The target was a bacterial DUF3144 domain-containing protein.

Target sequence: MTHDDRDNETWLLDATDEIVSAKAEIGFAAMTSIQRVTYCLWVADYGMRNAGDLTTAIDLFASFMRDGHVAAKEAGLPHSAHMFSLSIADLEARYLGLFDGVVNEIRAV

Starting antibody Fv, with heavy (H:) and light (L:) chains each numbered sequentially: VH: QVQLVQSGAEVKKPGASVKVSCKASGYTFTNYAINWVRQAPRQGLEWMGMIILSRGVTRYAQKFKDRVTMTRDTSTSTVYMELSSLRSEDTAVYYCARYGSSFPLLGFDYWGQGTLVTVSS VL: DIVMTQTPLSLSVTPGQPASISCRSSESLLLQLGENSLYWYLHKPGQPPQLLIYLASNRFSGVPDRFSGSGSGTDFTLKISRVEAEDVGVYYCMQDEKLPFTFGGGTKVEIK

This is the structural model for those sequences.
């Protein structure tokens, strides 16, 4: 499947372009559960890759952990829901290792 | 195969410092935090702290925070734990352990072989 | 800090007989998804600790099915259905729910 051979980092960036636009247009709450969990994942990813911790993620979207957890549960995504259930400190320690498992789960929907 | 290889045994005097190395192989070094756990003679396991490897962020147990420093060298995939102001009660085997950061969440899934540090006058 | 209390401190077991080890945490380890942030390790003489059970009840790869973990919240049990000579060592529970991560005091298992 050549169109879906993208690595997970590239896939997330591409998906985020649409999702950030959707959030700006209709608001977070009106987005689908898949869109909401993907947005919250991008918020975490942005913080971890730019700051090395989740301080920037919290500044960008303070409720991303809670909202990501709720959206993941609504979408039936157990790995994503588990990740968003962690404390900030635990997620900071584990995020880079969990990334592929969460993205693969979202992409499979 | 995941492997953590630690530096050899050390004998130190009270007041000195010790620096133990832990070289990782067989996985993406920066994706997994490294924890340090020690065991003193006839005692249980004691968590000392961890280092999150992408940017070198550390979390120390309160008991050790004034004396322990954890660092890493990403170019050699090596983590270091330095314990200063050594006392006789710091005599222990020191282990590095990888924090399982894949699904399922495994806790400390791979351990180094241990480094005996003996503190004696 | 979450205090982890293990009982008994030691067991002396006739080969082939069952063994049971208790671990109690001072705070709940139950996650919102119904899993528990509780792990069991075996520390055999001359070896580093090895993971046996993750998330309270799941056997790690290669761990014999005579080992089982159970419990939820604050009370957890490790059972060995038939103790073998290779099971000798000190068993530890550990929590990673909250920093600092903490271990139980250990339970030494010996063969009679």
């Amino acid at each position: 499947m050549t169109h879906d051979d993208r690595d997970n980092e590239t896939w997330l960036l591409d998906a985020t372009d649409e999702i950030v636009s959707a959030k700006a247009e209709i608001g977070f709450a009106a987005m689908t559960s898949i869109q909401r969990v993907t947005y919250c994942l991008w918020v975490a990813d942005y913080g971890m890759r730019n700051a090395g911790d989740l301080t920037t993620a919290i500044d960008l979207f303070a409720s991303f952990m809670r909202d990501g957890h709720v959206a993941a549960k609504e979408a039936g995504l157990p790995h994503s829901a588990h990740m968003f259930s962690l404390s900030i400190a635990d997620l900071e320690a584990r995020y880079l290792g969990l990334f592929d498992g969460v993205v693969n789960e979202i992409r499979a929907v | 195969q995941v492997q953590l290889v630690q530096s050899g045994a050390e004998v130190k005097k009270p007041g000195a410092s010790v620096k133990v190395s832990c070289k990782a192989s067989g996985y993406t070094f920066t994706n997994y935090a490294i924890n340090w756990v020690r065991q003193a003679p006839r005692q249980g396991l004691e968590w000392m702290g961890m280092i999150i490897l992408s940017r070198g962020v550390t979390r120390y147990a309160q008991k050790f925070k004034d004396r322990v420093t954890m660092t890493r060298d990403t170019s050699t995939s090596t983590v270091y734990m330095e314990l200063s102001s050594l006392r006789s009660e710091d005599t222990a085997v020191y282990y590095c352990a990888r924090y399982g950061s894949s699904f399922p969440l495994l806790g400390f899934d791979y351990w180094g072989q241990g480094t005996l540090v003996t503190v004696s006058s | 800090d979450i205090v982890m209390t293990q009982t008994p401190l030691s067991l002396s077991v006739t080969p082939g007989q069952p063994a049971s080890i208790s671990c109690r945490s001072s705070e709940s380890l139950l996650l919102q998804l119904g899993e528990n942030s509780l792990y069991w390790y075996l520390h055999k003489p001359g070896q580093p600790p090895q993971l046996l059970i993750y998330l309270a009840s799941n056997r790690f790869s290669g761990v014999p099915d005579r080992f089982s973990g159970s419990g939820s919240g604050t009370d957890f049990t490790l059972k060995i259905s038939r103790v073998e000579a290779e099971d000798v060592g000190v068993y530890y529970c550990m929590q990673d729910e909250k920093l600092p991560f903490t271990f139980g005091g250990g339970t030494k298992v010996e063969i009679k």

Every structure and outcome here reflects a computed view of the interface rather than a laboratory measurement.

## Trial 1: H:Ile52

The first substitution changed H:isoleucine 52, which rested against target Glu92 and Ala93, to leucine. The variant scored about level with the parent sequence and was not kept. Leucine reached the same residues, suggesting some tolerance for side-chain shape here.

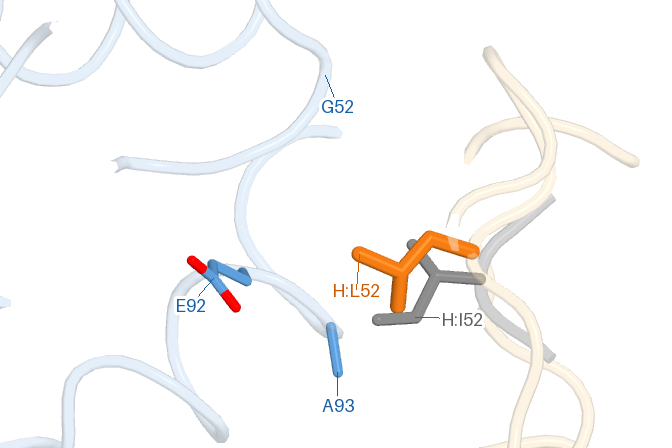
H:isoleucine 52 (gray) to leucine (orange), with target Gly52, Glu92 and Ala93 (blue). Only one of the repeated predictions is pictured each time, with dashes for its possible hydrogen bonds; a bond that most other predictions lack is treated as absent in the text.

## Trial 2: H:Phe103

In CDR-H3, H:phenylalanine 103, nestled among target His79, His82, Leu98 and Val102, was changed to isoleucine. Predicted binding was far weaker. The variant could not be placed reliably, perhaps because a smaller, branched side chain could not fill the ring's space.

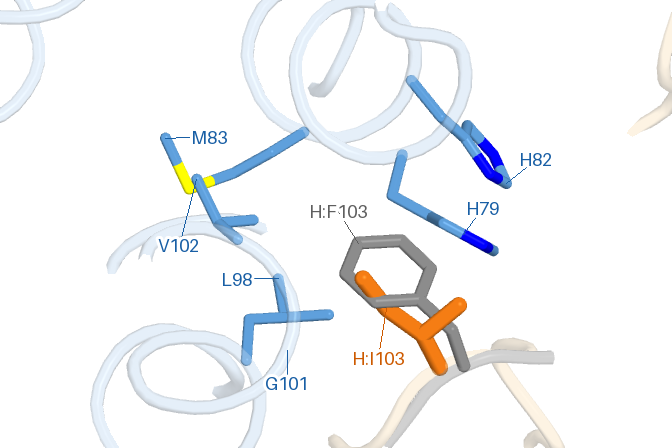
H:phenylalanine 103 to isoleucine, with target His79, His82, Leu98 and Val102.

## Trial 3: H:Tyr99

H:tyrosine 99 to aspartate replaced a ring that lay against target Ala93 and Arg94 and hydrogen-bonded to the arginine. This scored far below the parent sequence. No dependable binding mode emerged; a charge complementary to the arginine apparently could not replace tyrosine's reach and surface.

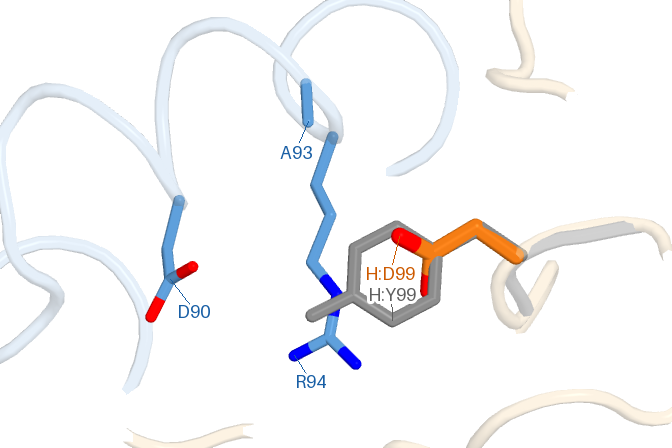
H:tyrosine 99 to aspartate, overlaid on the parent pose, with target Asp90, Ala93 and Arg94.

## Trial 4: H:Leu105

H:leucine 105, surrounded by target His82, Leu86, Arg94 and Leu98, was changed to tyrosine. The substitution was computed to be highly unfavorable. The complex became uncertain, possibly because this site closely matched leucine's shape.

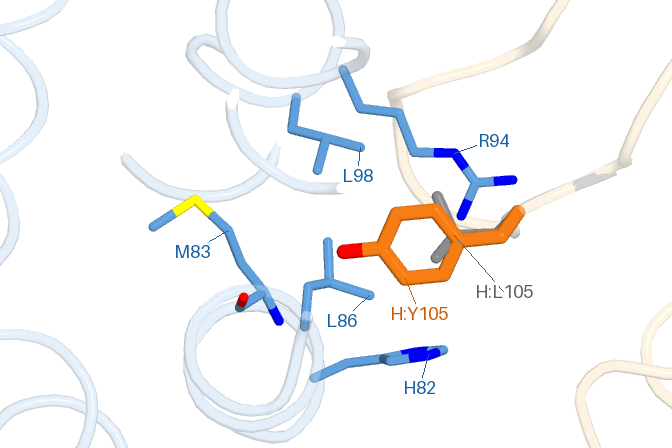
H:leucine 105 to tyrosine, overlaid on the parent pose, with target His82, Leu86, Arg94 and Leu98.

## Trial 5: L:Leu33

In CDR-L1, L:leucine 33 touched target Ala81 and His82. Changing it to asparagine was predicted to strengthen binding, and the variant became the parent sequence.

Asparagine hydrogen-bonded to target His82 and lay against both it and Ser85, while L:Leu55 also came into contact with that histidine. Hydrogen bonds from H:Arg55 to the target Asn50 backbone and from L:Gln32 to target His69 were lost. An amide probably suited the polar histidine and serine well enough to outweigh those losses.

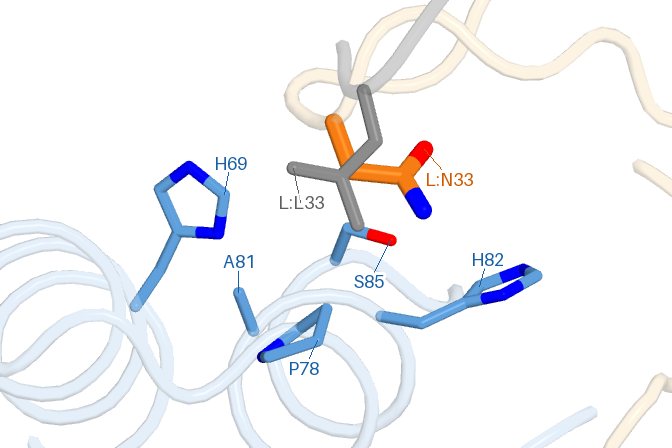
L:leucine 33 to asparagine, with target Ala81, His82 and Ser85.

## Trial 6: L:Asp96

L:aspartate 96 to arginine reversed a CDR-L3 charge that formed a salt bridge with target Arg94 but also sat near the like-charged target Asp90. The change was expected to reduce affinity sharply. The antibody's placement became unreliable. Trading the salt bridge for repulsion between arginines likely cost more than any attraction to the target aspartate could repay.

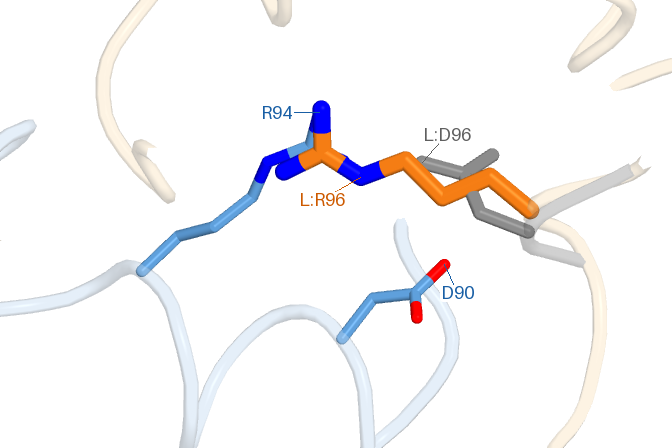
L:aspartate 96 to arginine, overlaid on the parent pose, with target Asp90 and Arg94.

## Trial 7: H:Ser102

H:serine 102, which only grazed target Gly97 and Leu98, was changed to valine. The variant scored far below the parent sequence and yielded no convincing complex. Such slight contacts did not explain the loss, though valine's branching may have disturbed the shape of CDR-H3.

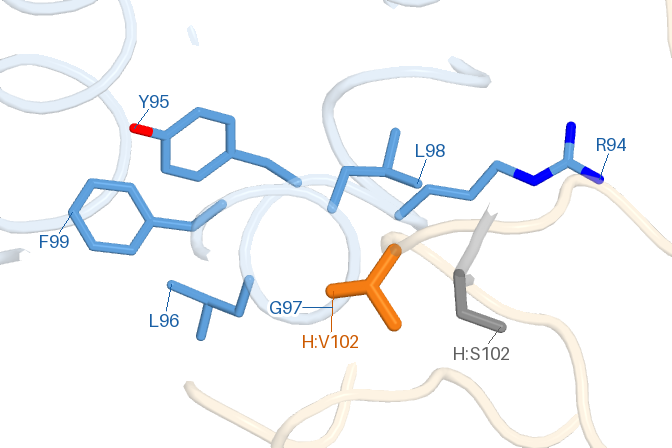
H:serine 102 to valine, overlaid on the parent pose, with target Arg94 through Phe99.

## Trial 8: H:Ser101

H:serine 101 to alanine removed the hydroxyl from a residue that touched target Arg94 and shared a backbone hydrogen bond with target Leu98. Predicted binding was stronger, and the substitution was carried forward. Alanine preserved these interactions and added contact with target Gly97. A methyl group plausibly fitted this close approach without the cost of burying a hydroxyl.

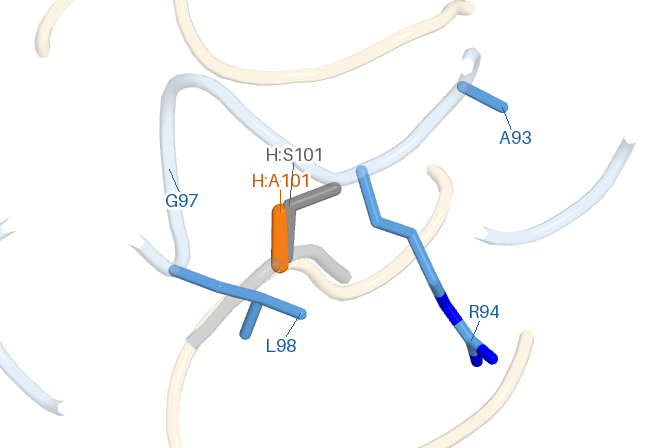
H:serine 101 to alanine, with target Arg94, Gly97 and Leu98.

## Trial 9: H:Arg55

H:arginine 55, by now hydrogen-bonded to the target Arg49 backbone and touching target Gly52, was changed to lysine. Predicted binding was essentially unchanged, so arginine stayed. Lysine lost the hydrogen bond but contacted target Ala51 and Gly52, and H:Ala33 met target Ala93. These gains may have offset the loss.

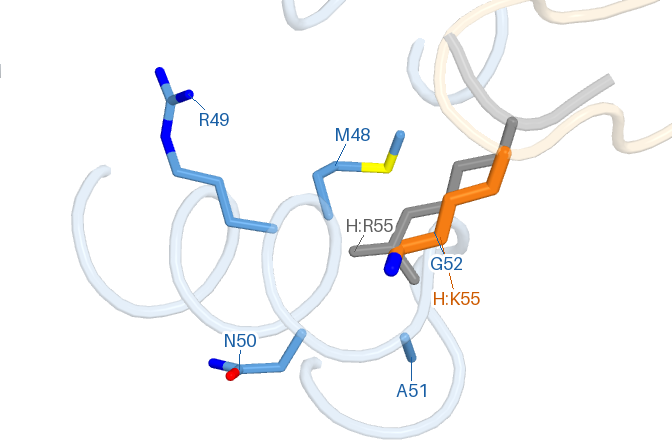
H:arginine 55 to lysine, with target Met48 through Gly52.

## Trial 10: H:Ser54 and L:Gln32

This trial combined H:serine 54 to threonine with L:glutamine 32 to serine. The original serine brushed target Leu96, and the glutamine leaned on target His69. The pair was computed to be unfavorable and was dropped.

H:Thr54 packed against target Leu96, and L:Ser32 touched and hydrogen-bonded to target His69. These apparent gains did not account for the decline, which could not be assigned to either substitution alone.

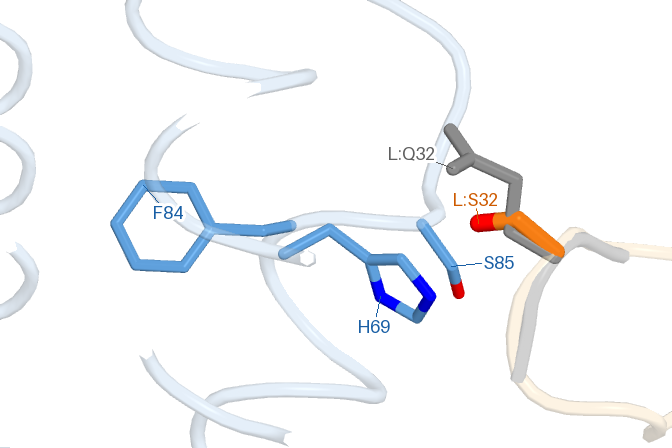
L:glutamine 32 to serine, with target His69, Phe84 and Ser85.

## Trial 11: H:Ser54 and H:Leu106

H:serine 54 to aspartate came together with H:leucine 106 to tyrosine. The serine skimmed target Leu96, while the leucine had no consistent target contact. The pair was expected to enhance affinity and entered the parent sequence.

H:Asp54 settled against target Leu96, and H:Tyr106 just reached target Arg94. Added contact or better support for CDR-H3 might have helped, but neither substitution was tested alone.

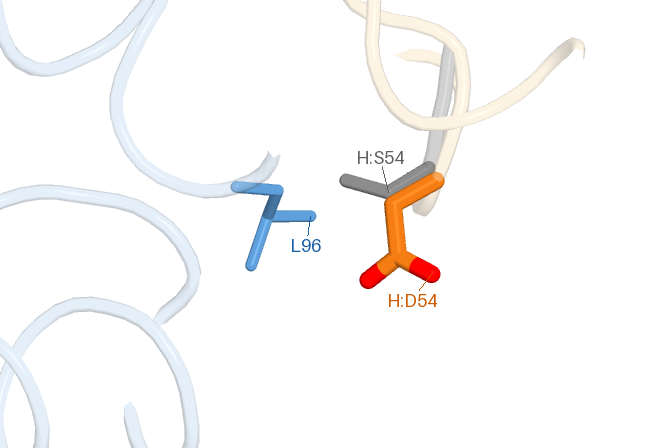
H:serine 54 to aspartate, with target Leu96.

## Trial 12: H:Ala101

H:alanine 101, lying against target Arg94 and Gly97 with its backbone bonded to that of target Leu98, was changed to valine. This was predicted to weaken binding greatly. No trustworthy arrangement was found. With the backbones so close, there was probably room for serine or alanine but not for a branched side chain.

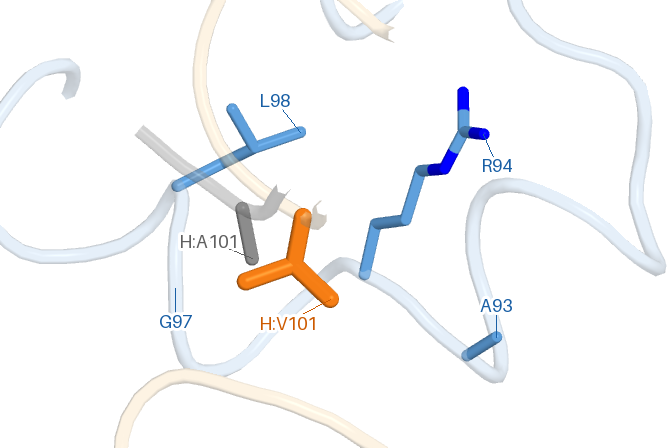
H:alanine 101 to valine, with target Arg94, Gly97 and Leu98.

## Trial 13: H:Leu105 and L:Tyr39

H:leucine 105 to valine was paired with L:tyrosine 39 to glutamine. The leucine sat among target His82, Leu86, Arg94 and Leu98, and the tyrosine lightly touched that arginine. The variant scored far below the parent sequence, with its binding mode unresolved. Valine may have underfilled the site, although losing the tyrosine could also have mattered.

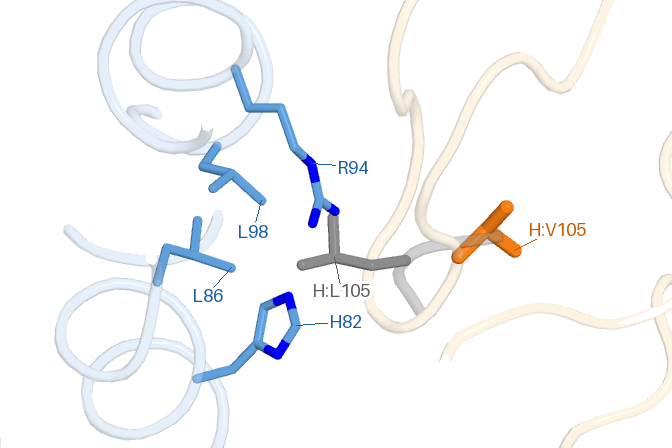
H:leucine 105 to valine, with target His82, Leu86, Arg94 and Leu98.

## Trial 14: H:Leu105

H:leucine 105 to isoleucine moved a methyl branch within the same cluster of target residues. Predicted binding was much weaker, and the new contacts could not be established. Because these side chains share size and hydrophobicity, the loss pointed to shape.

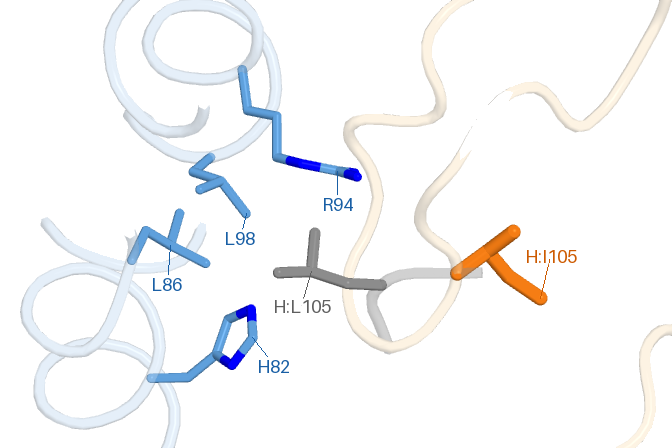
H:leucine 105 to isoleucine, with target His82, Leu86, Arg94 and Leu98.

## Trial 15: L:Leu99

L:leucine 99, which rested on target Ala89, was changed to serine. The substitution was computed to be roughly neutral and was not adopted. Serine made no lasting target contact, but H:Arg59 now touched target Ala89 and hydrogen-bonded to its backbone, perhaps compensating.

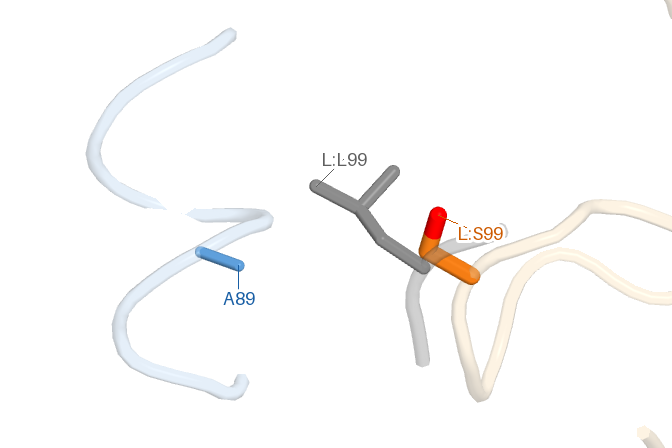
L:leucine 99 to serine, with target Ala89.

## Trial 16: H:Leu105

H:leucine 105 to phenylalanine introduced a nonpolar ring where leucine met target His82, Leu86, Arg94 and Leu98. It was predicted to weaken binding severely, and left the complex poorly defined. Since tyrosine had fared similarly, the ring's bulk and shape seemed a likelier problem than tyrosine's hydroxyl.

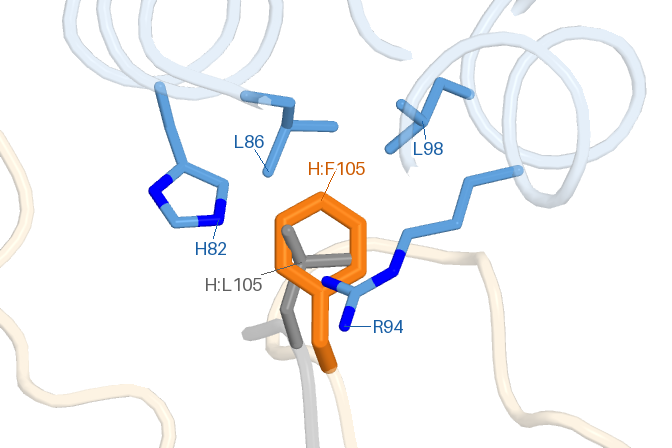
H:leucine 105 to phenylalanine, with target His82, Leu86, Arg94 and Leu98.

## What the predictions favored

The best design carried L:leucine 33 to asparagine, H:serine 101 to alanine, H:serine 54 to aspartate and H:leucine 106 to tyrosine. It scored far above the start, with a confidently modelled interface.

Final sequence: VH: QVQLVQSGAEVKKPGASVKVSCKASGYTFTNYAINWVRQAPRQGLEWMGMIILDRGVTRYAQKFKDRVTMTRDTSTSTVYMELSSLRSEDTAVYYCARYGASFPLYGFDYWGQGTLVTVSS VL: DIVMTQTPLSLSVTPGQPASISCRSSESLLLQNGENSLYWYLHKPGQPPQLLIYLASNRFSGVPDRFSGSGSGTDFTLKISRVEAEDVGVYYCMQDEKLPFTFGGGTKVEIK

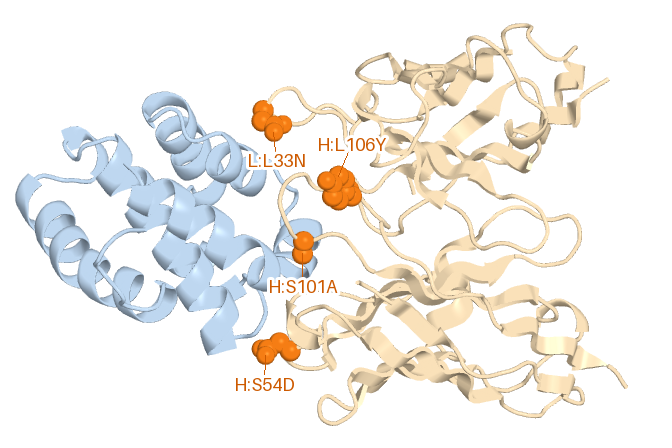
The final complex, with the target pale blue, the antibody pale orange and the substituted side chains as orange spheres.

The predictions favored an interface built around CDR-H3, with the aromatic H:Phe103 and the specific shape of H:Leu105 against target His82 and Leu98. Target Arg94 was best served by the ring and hydrogen bond of H:Tyr99 and the negative charge of L:Asp96. Small residues were preferred at H:101 and H:102, alanine and serine respectively, as was a polar amide at L:33 beside target His82 and Ser85. H:Asp54 and H:Tyr106 were supported only as a pair.

H:52, H:55 and L:99 tolerated the replacements tried. The predictions argued against valine at H:101 or H:102, rings or altered branching at H:105, removing the rings at H:99 or H:103, reversing the charge at L:96, and combining H:Thr54 with L:Ser32.